# Side-chain changes in a minibinder against a Planctomycetota peroxidase

The target is a peroxidase from a Planctomycetota bacterium.

Target sequence: MARDAELAEQVKEDFRTSKLEAQHKALCEWAEKLTLTPAECRREDIEGLKQAGWTEEQVVSAAQIIGYFNHLNRLADGLGIDLEPEMRDR

Starting binder sequence: GRLRMTLEFELPPKDIVATVEIDGGESTAERLLAAMIAVLLAALDKADGLRLTVTERRNPDGSLTHTLDIEDDDGDLLARVRMTIRR

This is the structural model for those sequences.
Amino acid sequence: MARDAELAEQVKEDFRTSKLEAQHKALCEWAEKLTLTPAECRREDIEGLKQAGWTEEQVVSAAQIIGYFNHLNRLADGLGIDLEPEMRDR
Amino acid sequence: GRLRMTLEFELPPKDIVATVEIDGGESTAERLLAAMIAVLLAALDKADGLRLTVTERRNPDGSLTHTLDIEDDDGDLLARVRMTIRR
């Protein structure tokens, strides 16, 4: 265990290669799909999340959080902005 | 002048079930996806019901800050994301 505030190291690990529980991996895969290929999202995706153990309320909340970050993505792309501070030495 | 965006987020000291790696060569979209996943897991692992509040503030220096607060039903903060765009 490196440090007690090791959230940054945990976040650095790709969710596809980590030892996530199936329920959490399903959410991450859906978040990626809704981010990269939203036109391919289907109702069956929601059923898959529910079968993995997420409630409808949780799915709606997740969609709102994902949408907020995708709002940020669109701002960055549309305005020609790169995110500055944490991935580069500033 | 080119516009700039900064992102700050707080994940209160609660367990993160998942870890996300940000590649050193990743684009802005990949960096935001990694942050999104961290926030999703921190918040949804702690509560079924979430309250999301987005606020906007124009700062005295002319920059614009949007803040997302994610709270549980009791009003305890589970995550906060603060995005600022400036010249």
């Amino acid at each position: 265990m490196a440090r007690d505030a090791e959230l940054a190291e945990q976040v650095k690990e790709d969710f596809r290669t980590s030892k996530l529980e199936a329920q959490h991996k399903a959410l991450c895969e859906w978040a990626e799909k809704l981010t990269l290929t939203p036109a391919e999202c289907r109702r069956e995706d929601i059923e898959g999340l529910k079968q993995a153990g997420w409630t409808e309320e949780q799915v709606v909340s997740a969609a709102q959080i994902i949408g907020y970050f995708n709002h940020l993505n669109r701002l960055a792309d549309g305005l020609g902005i790169d995110l500055e501070p944490e991935m580069r030495d500033r | 002048g080119r516009l700039r965006m900064t992102l700050e987020f707080e994940l209160p000291p609660k367990d993160i079930v998942a870890t996300v790696e940000i590649d050193g060569g990743e684009s802005t979209a990949e960096r935001l996806l990694a942050a999104m996943i961290a926030v999703l897991l921190a918040a949804l692992d702690k509560a079924d019901g979430l309250r999301l509040t987005v606020t906007e503030r124009r700062n005295p220096d002319g920059s614009l800050t949007h803040t997302l607060d994610i709270e549980d039903d009791d009003g305890d903060l589970l995550a906060r994301v603060r995005m600022t765009i400036r010249r």

All structures and binding effects described here are predicted by computation, and none has been measured in the laboratory.

## The helix and the sheet

The first mutant changes Leu32 to Phe in the binder's helix, where the leucine rests against target Leu72 and Asn73. Grafting this mutation onto the starting design leaves its predicted grip on the target essentially unchanged. The ring lies against target Leu83 instead, so the larger side chain seems merely to trade one contact surface for another. The starting sequence remains the working design.

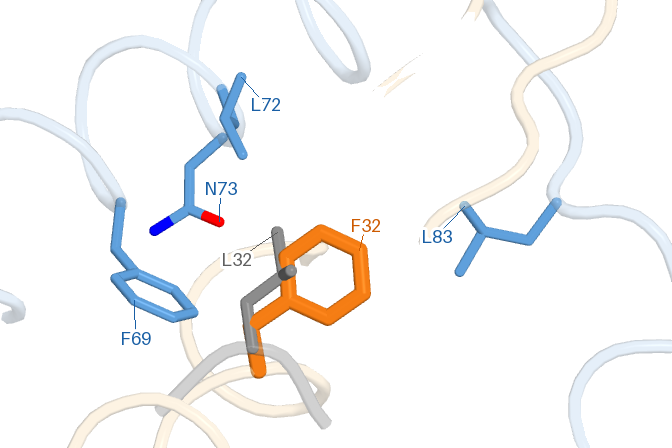
Leu32 to Phe beside target Phe69, Leu72, Asn73 and Leu83, with the old side chain gray, the new one orange and target residues blue. Throughout, dashed lines are the polar contacts of just the one model drawn; some don't hold up in repeat predictions, and the text doesn't count them.

The next mutant combines Ala38 to Val, in the helix, with Leu68 to Phe, in the third strand. The alanine contacts target Val11, and the leucine target Tyr68. This variant behaves as an improved binder in the prediction and becomes the working design. Val38 still meets Val11, while Phe68 reaches target Ile65 as well as Tyr68. Both mutations add nonpolar bulk against nonpolar partners, which plausibly fills the interface better, but their contributions cannot be separated.

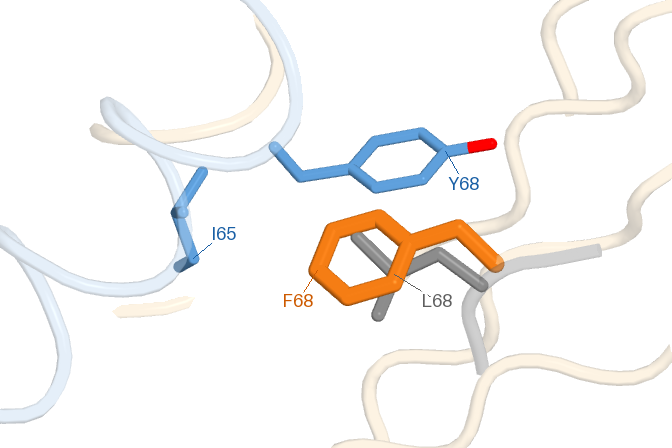
Leu68 to Phe, with target Ile65 and Tyr68.

## Strands, loops and the start of the helix

Arg51 to Ser alters a residue in the binder's second strand that has no lasting contact with the target. The mutation appears inconsequential for predicted binding and is not kept. Serine makes no steady contact either. The hydrogen bond from nearby binder Asp48 to target Gln58 disappears, evidently at little cost.

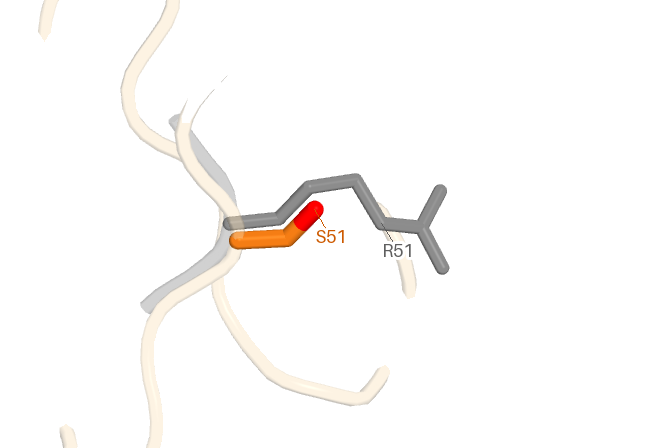
Arg51 to Ser, with no target residue near enough to be drawn.

Ile16 to Leu affects a binder loop residue that only grazes target Asp4. Once it is introduced, the modelled interaction persists much as before, and the working design keeps isoleucine. The leucine brushes target Ala8 instead. With so little contact, a change of branching probably has little to act on.

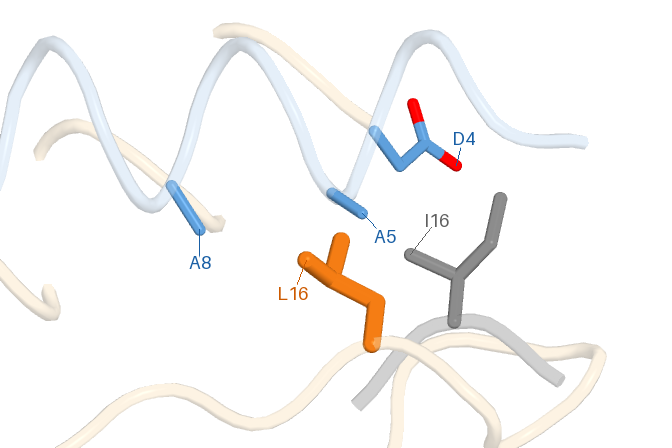
Ile16 to Leu, with target Asp4, Ala5 and Ala8.

Arg4 to Tyr, in the binder's first strand, is paired with Leu50 to Gln, in the loop after the helix. The arginine forms a salt bridge with target Glu84, and the leucine lies against target Ser61. Grafting the pair onto the working design greatly loosens its predicted grip, and the mutant is discarded. The complex cannot be placed reliably, so the new contacts are unknown. Losing a charge pair could be responsible, as could putting a polar amide at a packing position.

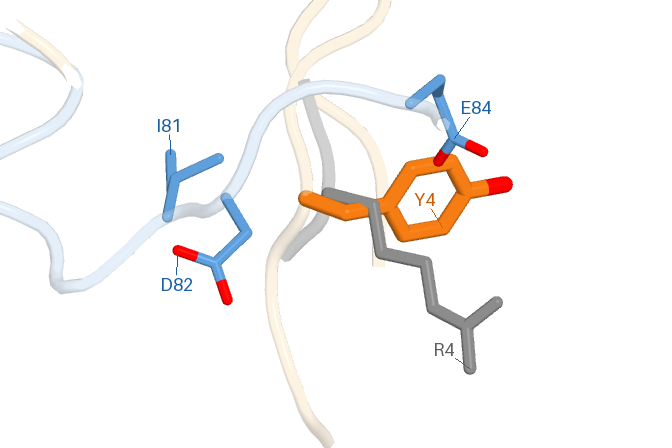
Arg4 to Tyr, with target Ile81, Asp82 and Glu84.

Another mutant shortens two binder side chains, with Glu30 to Asp in the helix and Ile70 to Val in the third strand. The glutamate just reaches target Leu36, and the isoleucine sits against target Ile65. The variant is predicted to be a compromised binder and is dropped. Asp30 has no steady partner, Val70 still contacts Ile65, and binder Thr28 loses its hold on target Asn73, Ala76 and Asp77. Valine may fill the space less well, or aspartate, a poorer helix former, may unsettle the helix near Thr28.

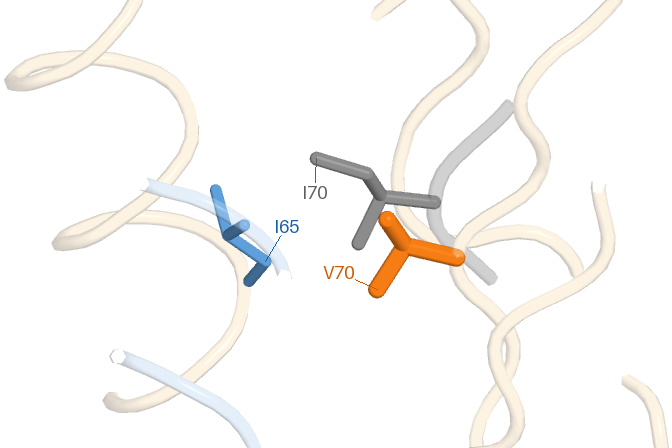
Ile70 to Val, with target Ile65.

Thr28 to Ala changes that residue at the start of the binder's helix, where it contacts target Asn73 and Ala76 and hydrogen-bonds to Asp77. The mutation appears inconsequential for computed binding, and threonine stays. Ala28 still touches Asn73 and bonds to Asp77 through its backbone. Because a main-chain bond needs no particular side chain, the hydroxyl is probably dispensable.

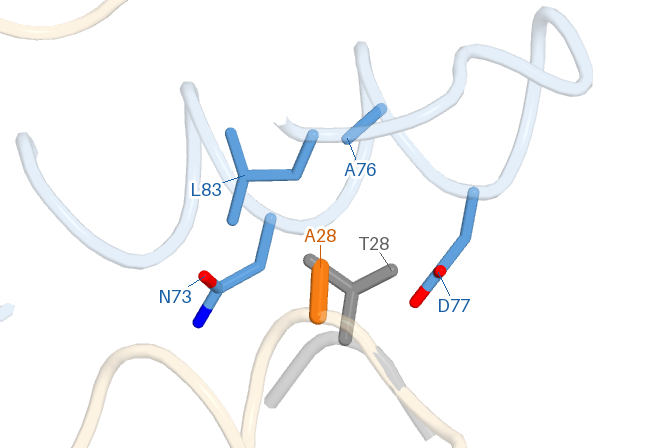
Thr28 to Ala, with target Asn73, Ala76, Asp77 and Leu83.

## The helix face and the loop beyond it

Ile37 to Leu lies midway along the binder's helix, against target Val11, Phe15 and Cys28. Once it is introduced, the predicted interaction strengthens, and this mutant becomes the working design. Leucine keeps the same partners. Farther away, binder Leu3 gains a backbone hydrogen bond with target Asp82, and binder Asp45 a salt bridge with target Arg3. Leucine branches farther from the backbone than isoleucine and suits helices better, so it may let the binder settle more closely on this hydrophobic patch.

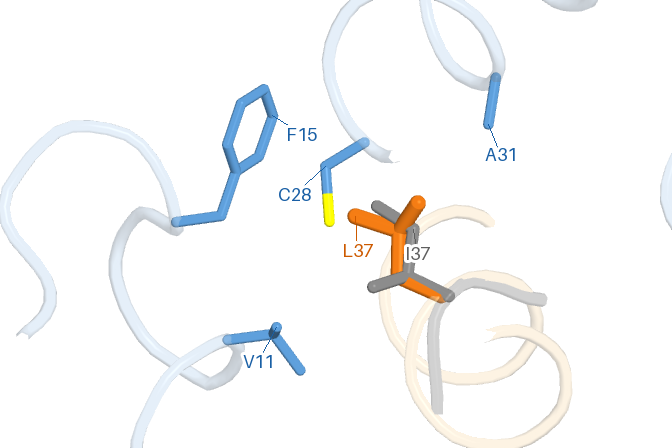
Ile37 to Leu, with target Val11, Phe15, Cys28 and Ala31.

Ala29 to Arg and Ala34 to Pro are made together in the binder's helix. Ala29 lightly touches target Thr35, Leu36 and Asn73, and Ala34 skims target Val11. Grafting them onto the working design leaves its modelled grip about the same, and neither is retained. Arg29 lies along Leu36 and Asn73 and hydrogen-bonds to the Leu36 backbone, while Pro34 meets target Lys12. These gains may be offset elsewhere, since binder Met36 leaves target Ala31 and binder Leu41 leaves target Leu7.

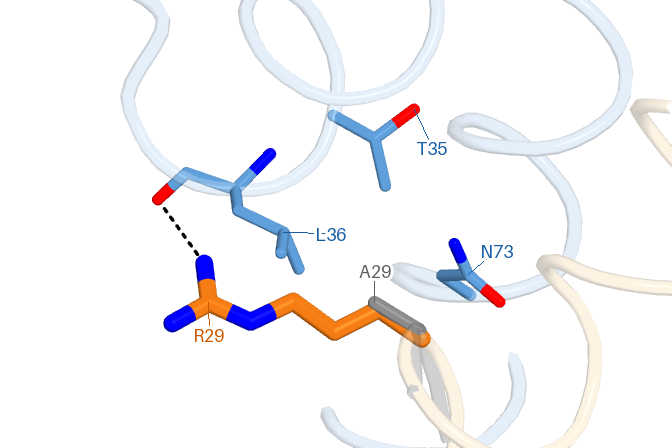
Ala29 to Arg, with target Thr35, Leu36 and Asn73.

The next mutant carries Leu33 to Arg and Asp45 to Ser, both in the binder's helix. The leucine rests on target Glu32, while the aspartate pairs with target Arg3 and hydrogen-bonds to His24. The variant behaves as a weaker binder in the prediction and is set aside. Arg33 forms a salt bridge with Glu32, but Ser45 holds no steady contact. The new charge pair apparently fails to repay what is given up, although this mutant alone cannot show which mutation is costly.

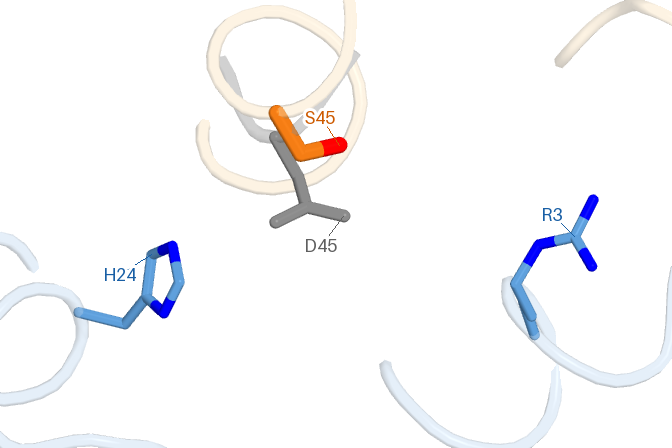
Asp45 to Ser, with target Arg3 and His24.

Leu33 to Arg is then combined with Gly49 to Val, in the binder loop after the helix. Leu33 contacts target Glu32, and the glycine is only just within reach of target Glu57. The combination appears detrimental to predicted binding and is not adopted. Val49 now presses against Glu57, but Arg33 scarcely meets Glu32. The shared arginine is a suspect, though valine could also strain a loop that relies on glycine's flexibility.

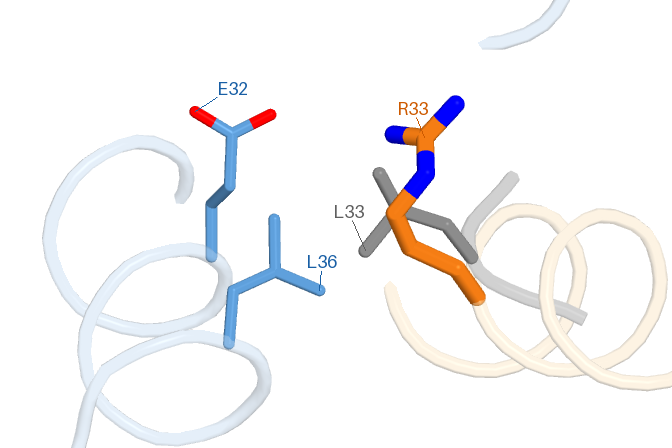
Leu33 to Arg, with target Glu32 and Leu36.

Lys14 to Arg and Asp48 to Leu alter separate binder loops. The lysine lies against target Met1, and the aspartate hydrogen-bonds to target Gln58. Once both are introduced, the computed interaction persists essentially unaltered, and the working design stands. Arg14 finds no lasting partner, Leu48 only brushes target Glu57 and Gln58, and binder Asp45 loses its salt bridge to target Arg3. Such peripheral contacts probably add little, because water competes for exposed polar groups.

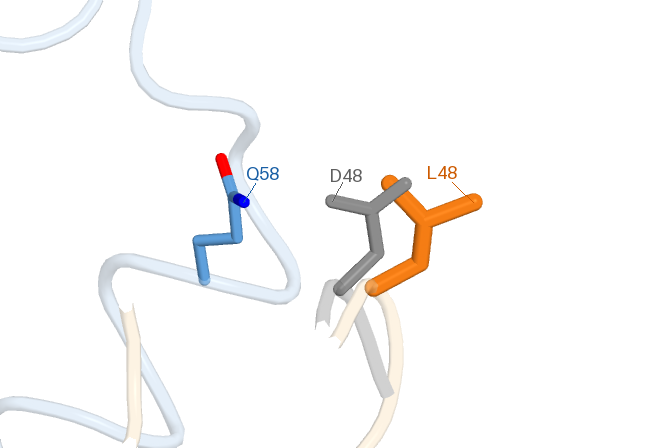
Asp48 to Leu, with target Gln58.

Leu33 to Arg is now made alone, replacing the binder leucine that rests on target Glu32. Grafting it onto the working design loosens the predicted grip, so leucine stays. The arginine merely grazes target Leu36. As in both earlier Arg33 mutants, binder Leu3, Ile22 and Thr28 lose contacts with target Asp82, Leu83 and Asn73, respectively. This mutation is thus enough to cause a loss, and the earlier partners need not be at fault. Leucine probably packs against the nonpolar stem of Glu32 more dependably than flexible arginine engages its charge.

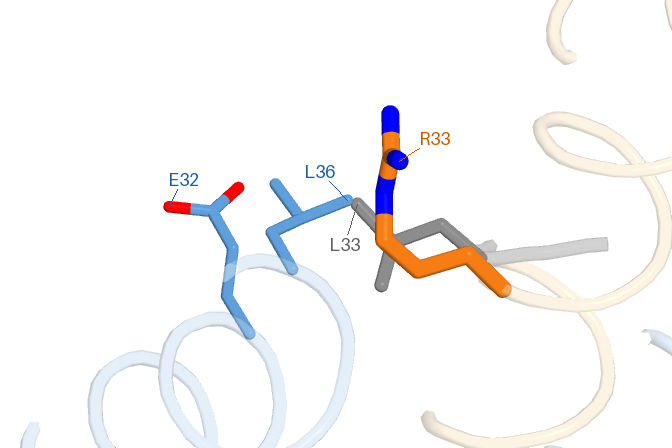
Leu33 to Arg as a single mutation, with target Glu32 and Leu36.

## The loops and their helical neighbors

Ile22 to Leu, in a binder loop, is paired with Thr28 to Ala. The isoleucine contacts target Leu83, and the threonine engages target Asn73, Ala76 and Asp77. This variant is predicted to bind about as well as the working design and does not replace it. Leu22 moves to target Pro85, apparently an even exchange of nonpolar partners. Ala28 again keeps Asn73 and bonds to Asp77 through its backbone.

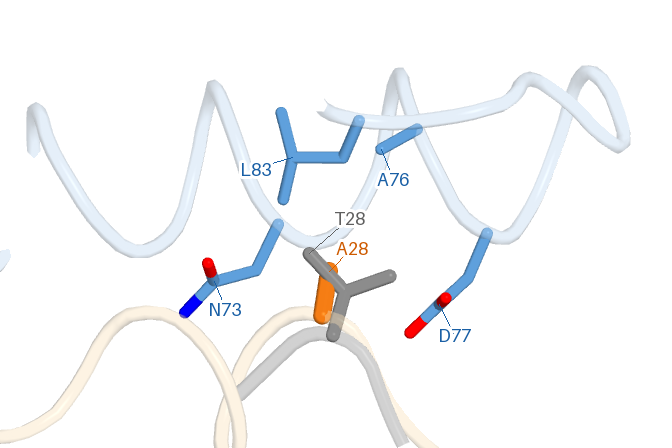
Thr28 to Ala, with target Asn73, Ala76, Asp77 and Leu83.

Lys14 to Gly, in a binder loop, comes with Leu41 to Met, in the helix. The lysine touches target Met1, while the leucine nestles among target Leu7, Leu20, His24 and Cys28. The pair appears severely detrimental to predicted binding and is discarded. The binder shifts on the target, Gly14 has no steady contact, and Met41 retains only His24 and Cys28. Since Arg14 also lost Met1 without evident harm, a likelier cause is that unbranched methionine fits the pocket poorly. Glycine may also loosen the loop, however, and neither mutation is tested alone.

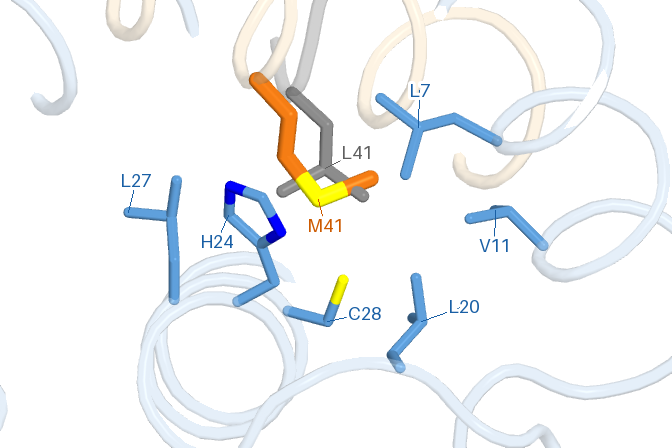
Leu41 to Met, with target Leu7, Val11, Leu20, His24, Leu27 and Cys28.

Val20 to Ile and Ile22 to Leu change two binder loop residues that both lean on target Leu83. Once they are introduced, the modelled interaction remains about as strong, and neither is carried forward. Ile20 has no lasting contact, and Leu22 again turns to target Pro85. This loop seems not to need an exact fit to Leu83.

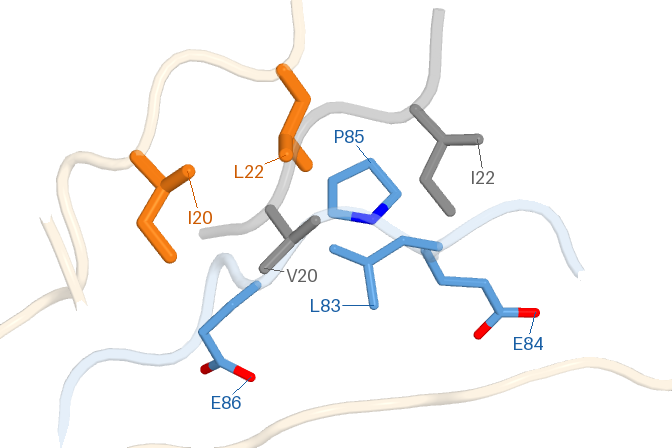
Val20 to Ile and Ile22 to Leu, with the old binder laid onto the new pose beside target Leu83, Glu84, Pro85 and Glu86.

Ala18 to Ile, in a binder loop, is combined with Leu44 to Pro, late in the helix. The alanine has no steady target contact, whereas the leucine sits against target Trp54, Gln58 and Ala62. Grafting these mutations onto the working design drastically loosens its predicted grip, and they are not kept. No reliable bound arrangement emerges. Proline is the likelier cause, since it removes leucine's reach and cannot donate a helical backbone hydrogen bond, but Ile18 may contribute.

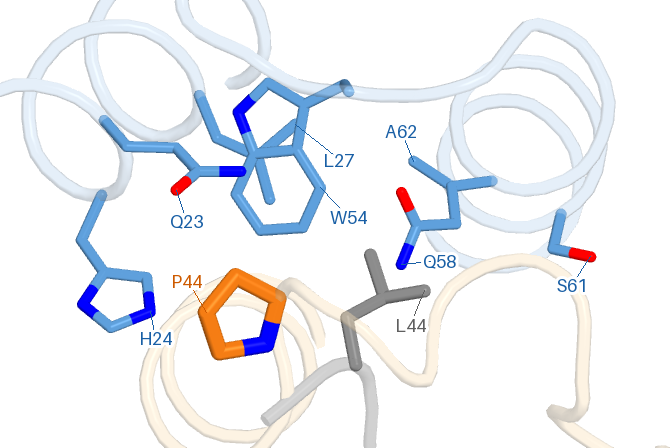
Leu44 to Pro, with the mutant laid onto the earlier design's pose near target residues including Trp54, Gln58 and Ala62.

Ala34 to Pro is made alone, at the binder helix position that skims target Val11. The variant behaves as a binder equivalent to the working design in the prediction, and alanine stays. Pro34 again meets target Lys12, so proline is tolerated at this lightly engaged site. Binder Leu3 and Ile22 lose target Asp82 and Leu83, just as with Arg33, which suggests that those losses alone do not explain the arginine's cost.

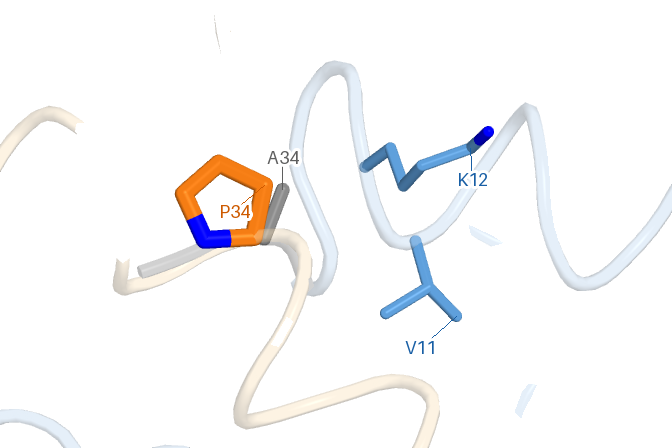
Ala34 to Pro, with target Val11 and Lys12.

## What this target wants from a binder

The best design carries Ala38 to Val, Leu68 to Phe and Ile37 to Leu, and is predicted to bind far better than the starting sequence, with a confidently modelled interface.

Final binder sequence: GRLRMTLEFELPPKDIVATVEIDGGESTAERLLAAMLVVLLAALDKADGLRLTVTERRNPDGSLTHTFDIEDDDGDLLARVRMTIRR

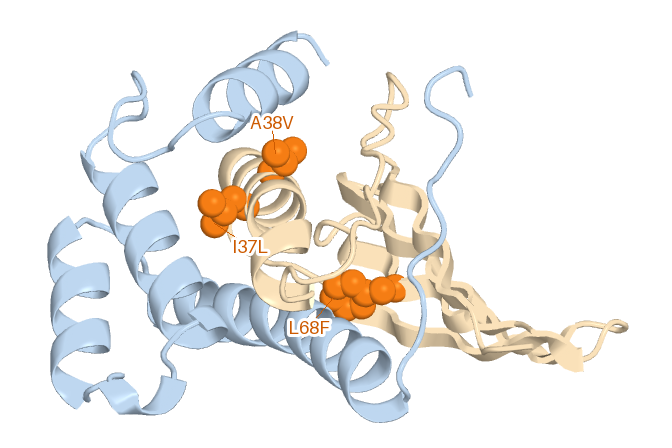
The whole final complex, with the target pale blue, the binder pale orange and the side chains that differ from the start shown as orange spheres.

The predictions favor a well-fitted hydrophobic helix face. Binder position 37 prefers leucine to isoleucine against target Val11, Phe15 and Cys28, and position 33 prefers leucine to arginine, even opposite target Glu32. Binder Leu41, beside target Leu7, Leu20, His24 and Cys28, and binder Leu44, beside target Trp54, Gln58 and Ala62, are best retained, though the evidence comes from double mutants. Binder Met36, Val39 and Leu40 complete this face but remain untested.

On the binder's sheet, the predictions favor large nonpolar side chains over target Ile65 and Tyr68, supplied by Phe68 and, against Ile65, by Ile70. The benefit of Phe68 is established only together with Val38 in the helix. At the edge, binder Leu3 and Met5 pair through their backbones with the target loop at Asp82 to Glu84. Binder positions 16, 20, 22, 28, 29, 32, 34, 48 and 51 accept the substitutions tried with little predicted effect.

The predictions argue against arginine at binder position 33 and against shortening Glu30 and Ile70 together. The largest predicted losses come from pairing Tyr4 with Gln50, Gly14 with Met41, and Ile18 with Pro44, each of which replaces a leucine in contact with the target. Overall, they favor keeping those leucines and refining nonpolar shape over adding polar contacts at the rim.